The target is type II secretion system protein M from Stenotrophomonas humi.

Target sequence: MQHLRANAARLVAGGQLAAQMNATDLSAMLAASAGKHGLSIALLQPRPDQRIAVTLSGHPSAVVAWLEELQNAGVAMTELTLAQGEDGSWKGDMLLSGPGS

Starting minibinder: MPFRFSLELGDGSSEDILFIRFLDVMLRWIERYLSPKSSPETLRQALRTLERLYRILKKAYKKPKDPEERKAILRLLRRIKRFIRKIRRKIKSQ

Predicted complex (target, then binder):
């Protein structure tokens, strides 16, 4: 335990990032953060090279806040499709990868 | 590695503030996506995305708006234009 990696909070506070987030950890973080914002995940699918394909929907303000959180966390995004539904909700399809990628 | 952006959103006055916030987030991602060693292909893809965002935002600027929203859109337009010029210079140097 004493010689293992520092937790994510200590790594950020220390100003040095020594570890990349693997797809399993990224998937868990995406699901938890989307749930925190009240977003509905329709698809969360691992892809090659530690990427995750995400399809979700929700209120526009929640989608924007969630994207802001991901950007602040250092999550990389290479694809995004957004559309507005009849009820005004947003549906998004995106391809994400973890910090340090 | 392609950066693809497709946006189909309805027009509504209450959505303008959210749209401005959304574009700010996207600009930050595009800026982070680019590196000093980005390939010419990656830079051209980023340029196309920025030019598309510029057109969308300029269209939004033409609509009647509260003065604060208009100022925010103008700041984003200037930021995108500076970024486009930076990318064009980088492409020519490669």
């Amino acid at each position: 335990m004493q010689h293992l990696r520092a937790n994510a909070a200590r790594l950020v506070a220390g100003g040095q990032l020594a570890a990349q987030m693997n797809a399993t950890d990224l998937s868990a973080m995406l699901a938890a953060s989307a749930g925190k914002h009240g977003l509905s995940i329709a698809l969360l699918q691992p892809r090659p090279d530690q990427r995750i394909a995400v399809t979700l929907s929700g209120h526009p303000s929640a989608v924007v806040a969630w994207l802001e959180e991901l950007q602040n966390a250092g999550v990389a995004m290479t694809e995004l499709t957004l559309a507005q539904g009849e009820d005004g909700s947003w549906k998004g399809d995106m391809l994400l990868s973890g910090p340090g990628s | 590695m392609p950066f693809r952006f497709s946006l189909e959103l309805g027009d509504g006055s209450s959505e303008d503030i959210l749209f401005i916030r959304f574009l700010d987030v996207m600009l930050r991602w595009i800026e982070r996506y680019l590196s000093p060693k980005s390939s010419p292909e990656t830079l051209r893809q980023a340029l196309r995305t920025l030019e598309r965002l510029y057109r969308i935002l300029k269209k939004a600027y033409k609509k009647p708006k509260d003065p604060e929203e208009r100022k925010a859109i103008l700041r984003l337009l200037r930021r995108i234009k500076r970024f486009i010029r930076k990318i064009r210079r980088k492409i020519k140097s490669q």

All structures and binding outcomes here are computed predictions, not measurements.

The first variant changes the binder's glutamate 8 to tryptophan and methionine 26 to aspartate, and it is predicted to bind far worse than the starting design. Trp8 lies against target Leu82, Ala83 and Trp90 but lacks the backbone hydrogen bonds that Glu8 makes with Leu82 and Gln84, and its neighbours in the binder lose contacts too. On the binder's first helix, Asp26 hardly reaches target Leu80, where methionine packs. Disturbed strand pairing and a charge beside a hydrophobic residue could each be costly.

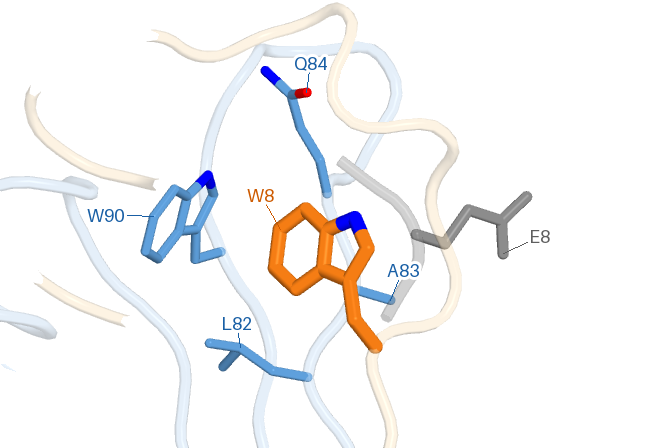
Glutamate 8 to tryptophan near target Leu82, Ala83, Gln84 and Trp90, with the old binder laid onto the new pose, the old side chain gray, the new one orange and target residues blue. These views use one predicted model apiece and draw its polar contacts as dashes; the discussion ignores those that don't recur across predictions.

Phenylalanine 5 to tyrosine gives a binder modelled as on par with the starting design, which stays in place. The ring, on the binder's strand, keeps its contact with target Leu80 and also reaches Met77, so the hydroxyl seems to fit without adding much.

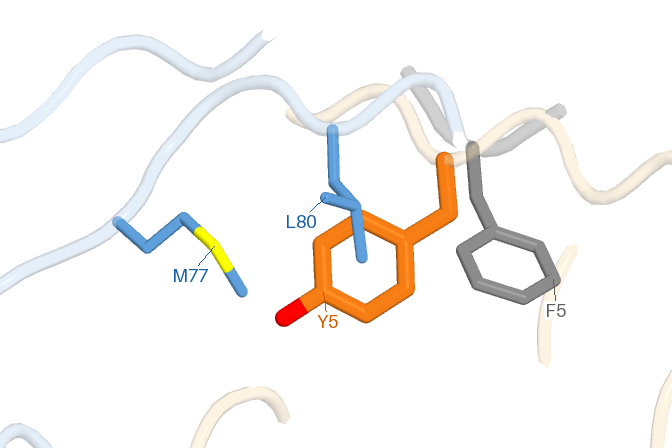
Phenylalanine 5 to tyrosine beside target Met77 and Leu80.

It seems from the prediction that combining phenylalanine 3 to lysine, leucine 7 to phenylalanine and arginine 21 to isoleucine weakens binding. Ile21 still touches target Val64 but cannot replace arginine's salt bridge to Glu68, which pairs with binder Arg28 instead. Target Thr78 gains a backbone hydrogen bond with Lys3 while losing its packing against the binder's Phe3 and Tyr33. These losses may outweigh the new contact between Phe7 and target Leu80.

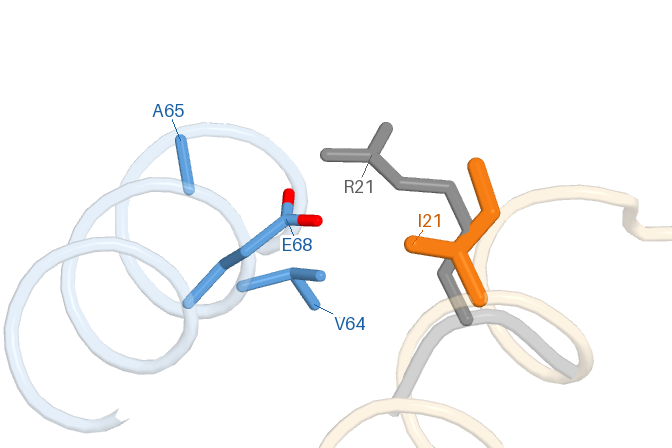
Arginine 21 to isoleucine facing target Val64, Ala65 and Glu68.

The next edit is methionine 26 to phenylalanine, and the resulting binder is expected to hold about as tightly as the starting design. The ring rests on target Leu80 as methionine does, suggesting room for a larger hydrophobic group. Binder Tyr33 picks up contacts with target Ala76 and the Met77 backbone, to no clear benefit, and the edit is not kept.

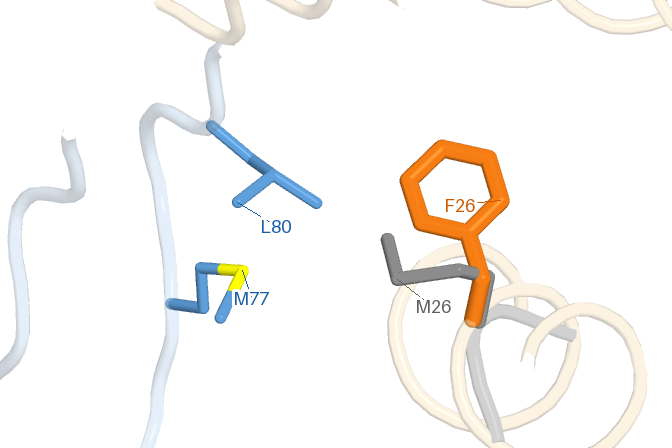
Methionine 26 to phenylalanine beside target Met77 and Leu80.

If valine 25 to tryptophan and arginine 32 to tyrosine are made together, predicted binding becomes far worse. In the starting design, Val25 sits against Leu67 and Glu68 of the target helix, and Arg32 touches target Gly74 and hydrogen bonds to the Val75 backbone. Neither new residue can be placed reliably, so crowding by the much larger tryptophan is only a guess.

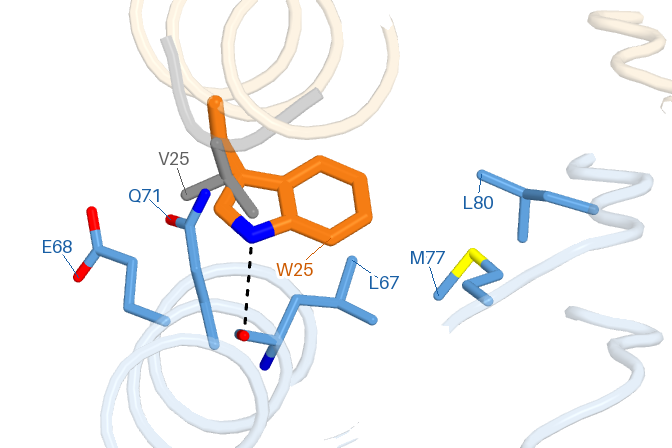
Valine 25 to tryptophan with target Leu67, Glu68, Gln71, Met77 and Leu80.

The binder with tryptophan 29 to phenylalanine is a stronger predicted hit and becomes the best design so far. Phe29 keeps the packing against target Leu67, Leu70, Gln71 and Met77, where the target's helix meets its strand. The indole's hydrogen bond to the target Val75 backbone goes, as does binder Met1's contact with target Thr78. A smaller, wholly nonpolar ring probably suits this largely hydrophobic pocket well enough to repay the lost bond.

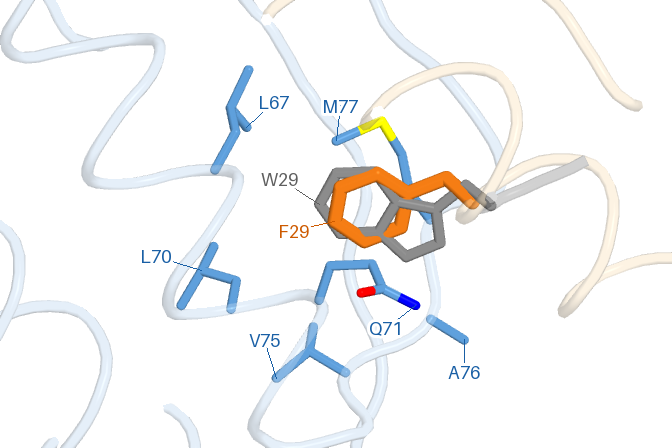
Tryptophan 29 to phenylalanine among target Leu67, Leu70, Gln71, Val75 and Met77.

Built on that design, the variant with arginine 4 to glutamine, serine 6 to tryptophan and phenylalanine 29 to glutamine is predicted to bind worse. Gln29 hydrogen bonds to target Gln71 and the backbone of Val75 and Met77, but leaves Leu67 and Leu70. Along the strand, Gln4 loses the backbone bond to target Leu80, and Trp6 lacks serine's contact with target Thr81. Trading hydrophobic packing for polar bonds is a plausible cost, though the strand edits may share the blame.

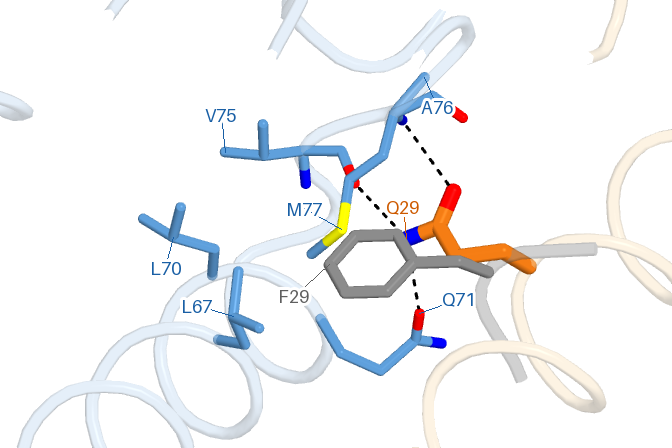
Phenylalanine 29 to glutamine among target Leu67, Leu70, Gln71, Val75 and Met77.

Methionine 26 to leucine leaves computed binding level with the best design so far, and methionine stays. Leucine only grazes target Leu80, which suggests that close packing here is dispensable while the side chain remains nonpolar.

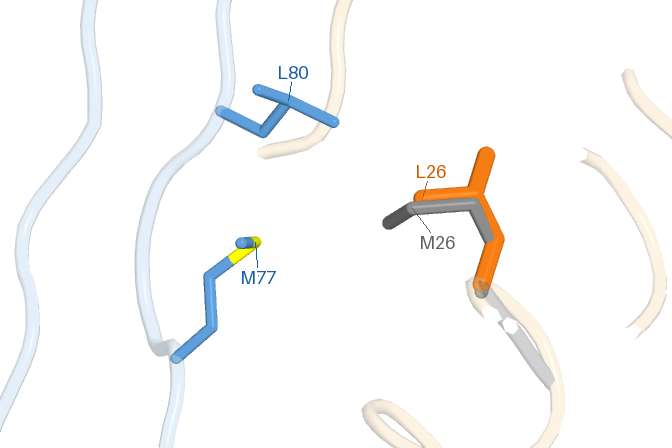
Methionine 26 to leucine beside target Met77 and Leu80.

The leucine 9 to isoleucine variant appears, as modelled, to bind about as strongly as the best design so far and is not carried forward. This loop residue swaps a contact with target Leu82 for one with Gln84 while staying on Ala83 and Trp90, apparently an even exchange between similar side chains.

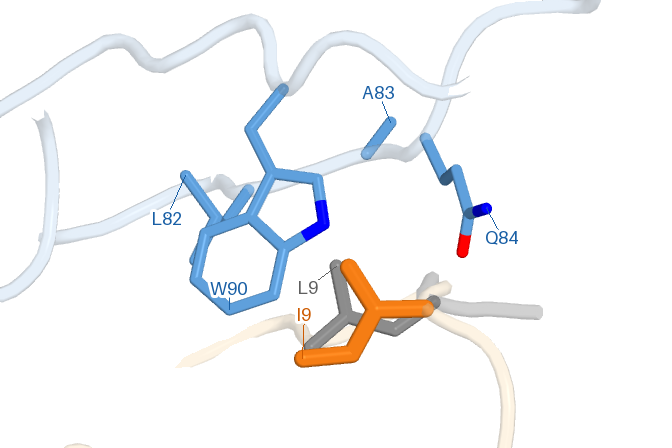
Leucine 9 to isoleucine near target Leu82, Ala83, Gln84 and Trp90.

Next come leucine 7 to phenylalanine, arginine 21 to phenylalanine and phenylalanine 29 to histidine, and the result is a looser predicted binder. His29 hydrogen bonds to the backbone of target Leu67 instead of packing against that residue. Phe21 gives up the salt bridge to target Glu68, which again turns to binder Arg28, and Phe7 again reaches target Leu80. The more polar ring at 29 and the loss of Arg21 are both reasonable suspects.

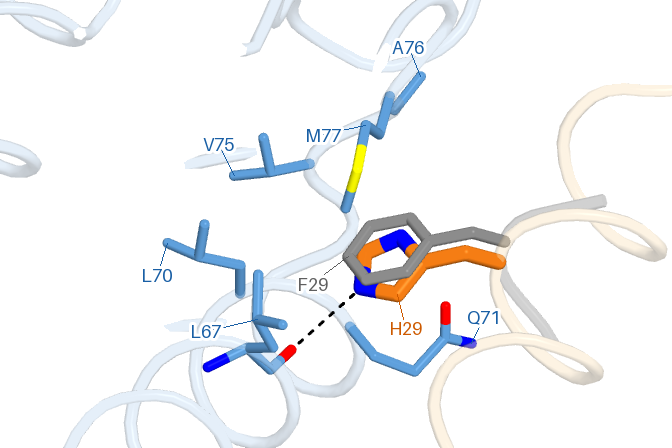
Phenylalanine 29 to histidine among target Leu67, Leu70, Gln71 and Met77.

If serine 6 to asparagine, glutamate 8 to aspartate and phenylalanine 29 to tyrosine are combined, the binder is expected to bind worse. Tyr29 bonds to the target backbone at Leu67 and Gln71 but no longer touches Leu70. Asp8 preserves glutamate's contacts, while hydrogen bonds from binder positions 6 and 10 to target Leu80 and Gln84, respectively, disappear. The cost could lie in the pocket, along the strand or in both.

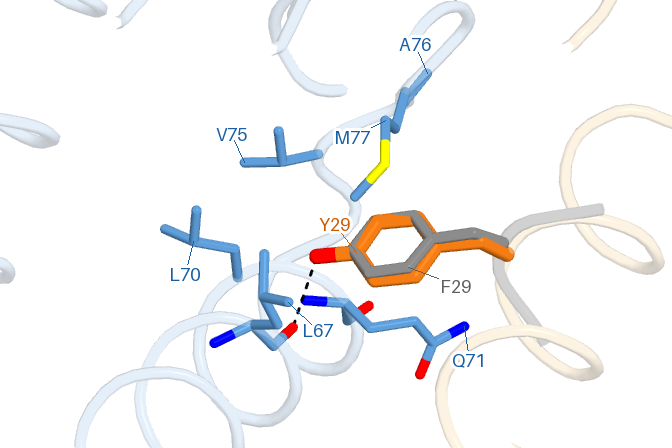
Phenylalanine 29 to tyrosine among target Leu67, Leu70, Gln71 and Met77.

The binder with phenylalanine 29 to tyrosine alone is a weaker predicted hit than the best design so far. Tyr29 hydrogen bonds to the backbone of target Gln71 and Val75 and touches Ala76, but loses Leu67 and Leu70. Here the cost traces to a single hydroxyl, which probably draws the ring toward polar partners and off the leucines. Tryptophan keeps both leucines yet also trails phenylalanine, so size or polarity seems to matter beyond those contacts.

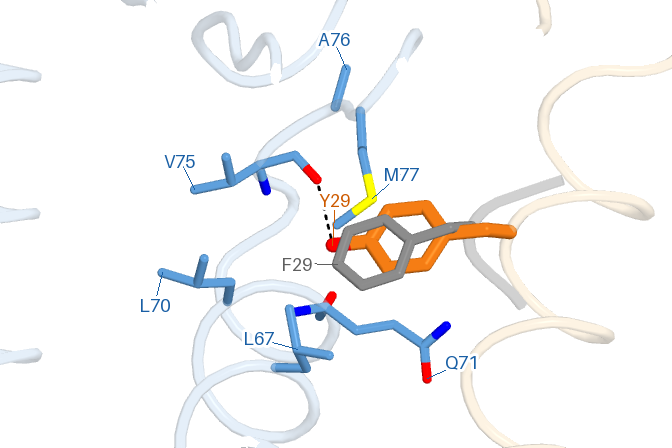
Phenylalanine 29 to tyrosine with target Leu67, Leu70, Gln71, Val75 and Ala76.

The variant with serine 6 to glutamate and leucine 7 to tryptophan is predicted to bind better, and both edits join Phe29 in the best design so far. Glu6 keeps the backbone bonds to target Leu80 and Leu82, though not the contact with Thr81, and Trp7 takes leucine's place on target Leu82. Elsewhere, binder Phe5 gains target Thr78 and Glu79 and binder Phe22 gains Leu80, while a contact with target Ala83 and a hydrogen bond to Gln84 lapse. The large indole may help seat the neighbouring hydrophobic residues, but neither edit can be credited alone.

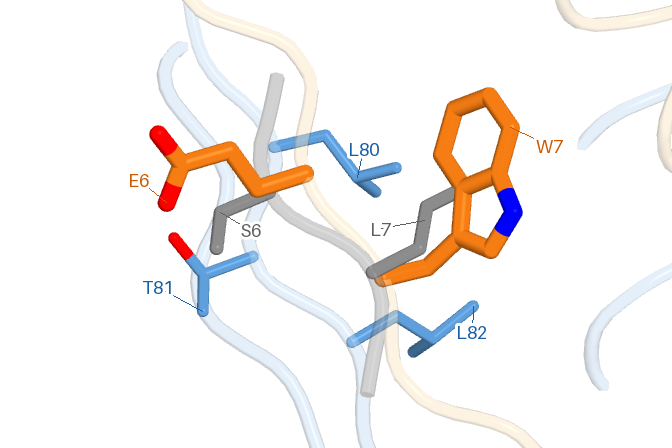
Serine 6 to glutamate and leucine 7 to tryptophan along target Leu80, Thr81 and Leu82.

Phenylalanine 3 to leucine, phenylalanine 5 to tyrosine and tyrosine 33 to threonine together give a better modelled binder, and all three are carried forward. Tyr5 and Thr33 each add a hydrogen bond to the backbone of target Met77 while keeping their packing, and Leu3 only brushes target Thr78. Binder Met26 now reaches target Met77, and binder Phe29 reaches Ala76. Since Tyr5 alone makes little difference in the starting design, the gain may come from the other edits, or from smaller neighbours letting its hydroxyl find a partner.

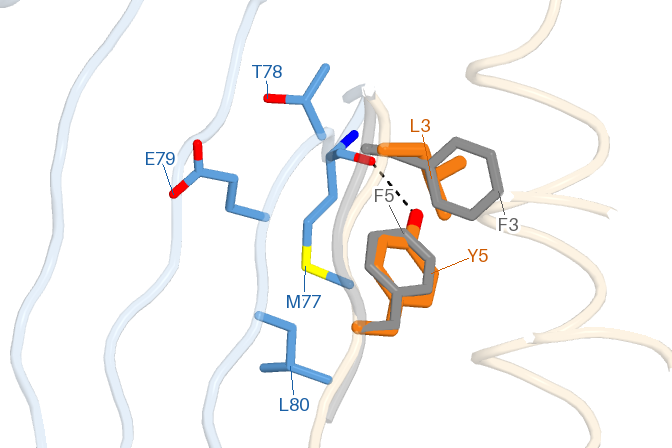
Phenylalanine 5 to tyrosine and phenylalanine 3 to leucine along target Met77, Thr78, Glu79 and Leu80.

With proline 2 to arginine, leucine 18 to lysine and arginine 28 to tryptophan, the prediction suggests far weaker binding than for the best design so far. Leu18 covers Pro60, Ser61 and Val64 on the target helix, whereas Lys18 keeps only Pro60. Trp28 touches target Gln71 and Gly74, but binder Val25 and Phe29 lose Gln71, and binder Phe22 loses Val64. Position 2 stays at the fringe, so a charge at 18 or bulk at 28 more likely unsettles the packing between the helices.

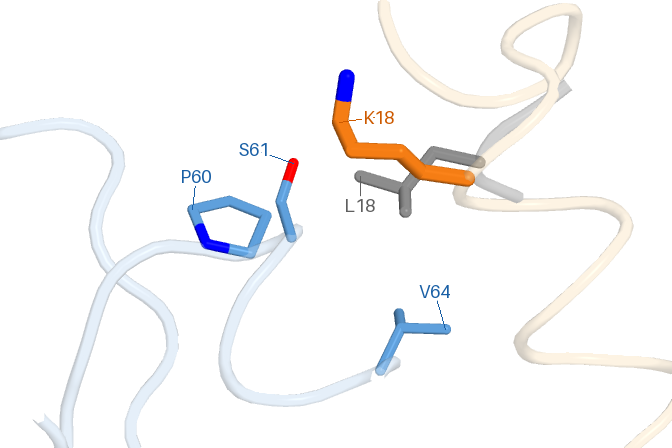
Leucine 18 to lysine facing target Pro60, Ser61 and Val64.

The next variant pairs tryptophan 7 to leucine with isoleucine 56 to arginine, and it is computed to bind more loosely. Leu7 still meets target Leu82, and position 56, in the binder's second helix, has no lasting contact with the target in either form. Binder Thr33 loses target Thr78, but other contacts appear, so the interface offers no clear explanation. Losing tryptophan's bulk may matter, or arginine may disturb the binder's own fold.

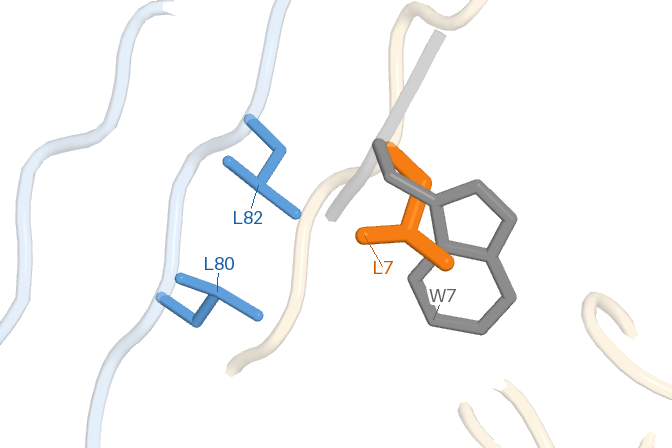
Tryptophan 7 to leucine beside target Leu80 and Leu82.

If glutamate 8 to aspartate is made alone, the binder is expected to bind about equally well, and glutamate stays. The hydrogen bonds to target Leu82 and Gln84 persist. They run from backbone to backbone, which probably explains why shortening the side chain matters little.

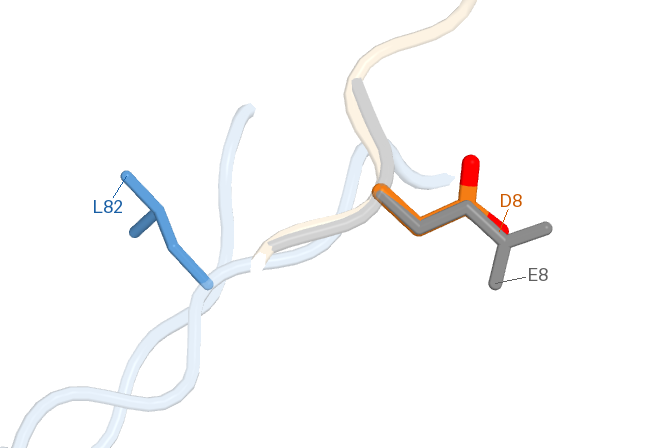
Glutamate 8 to aspartate beside target Leu82.

The binder with arginine 28 to threonine is a weaker predicted hit than the best design so far. Thr28 stays against target Gln71 and even adds a hydrogen bond to it. Farther off, binder Leu3 gains target Thr78, but Tyr5 loses target Glu79 and Leu80, and Phe22 loses target Val64. Threonine is short, branched and less suited to helices than arginine, so it may shift how the binder sits.

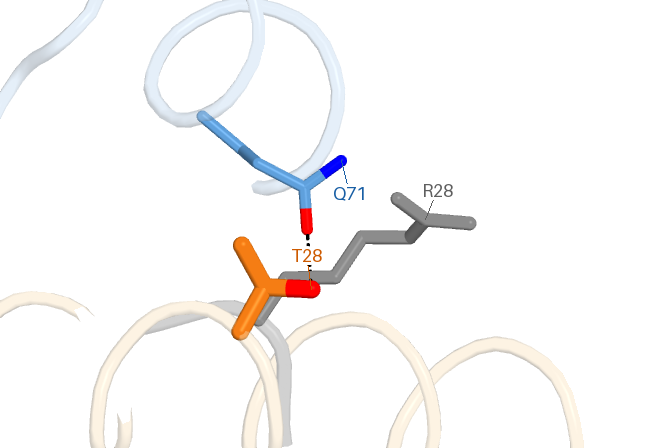
Arginine 28 to threonine beside target Gln71.

The best design overall carries phenylalanine 3 to leucine, phenylalanine 5 to tyrosine, serine 6 to glutamate, leucine 7 to tryptophan, tryptophan 29 to phenylalanine and tyrosine 33 to threonine. It is predicted to bind far better than the starting design, and its interface is modelled with confidence.

Final sequence: MPLRYEWELGDGSSEDILFIRFLDVMLRFIERTLSPKSSPETLRQALRTLERLYRILKKAYKKPKDPEERKAILRLLRRIKRFIRKIRRKIKSQ

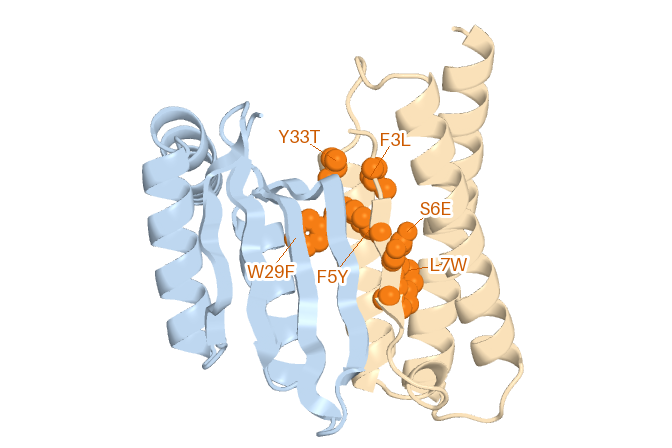
The whole final complex, with the target pale blue, the binder pale orange and the side chains that differ from the start as orange spheres.

The predictions favor a binder that pairs a strand with the target's strand and lays a helix against the target's helix. Binder positions 4, 6 and 8 supply backbone hydrogen bonds to target Thr78, Leu80, Leu82 and Gln84, with either acidic residue serving at 8. The side chains at 5, 7 and 9 provide packing: aromatic rings at 5 and 7, and leucine or isoleucine at 9 against target Trp90. Trp7 is favored together with Glu6, and Tyr5 together with Leu3 and Thr33, so these are best kept as sets.

On the binder's helix, the clearest predicted preference is phenylalanine at 29, against target Leu67, Leu70 and Met77. Tryptophan and tyrosine do less well there, as do the variants containing histidine or glutamine, despite their extra hydrogen bonds. Position 26 accepts methionine, leucine or phenylalanine, and 28 prefers arginine to threonine. Binder Phe22, never edited, spans the target's helix and strands. On the less certain evidence of combined edits, the predictions also favor keeping Leu18, a small hydrophobic residue at 25, and Arg21 opposite target Glu68, while avoiding charge at 18 or 26, tryptophan at 8, 25 or 28, and changes that loosen the strand pairing.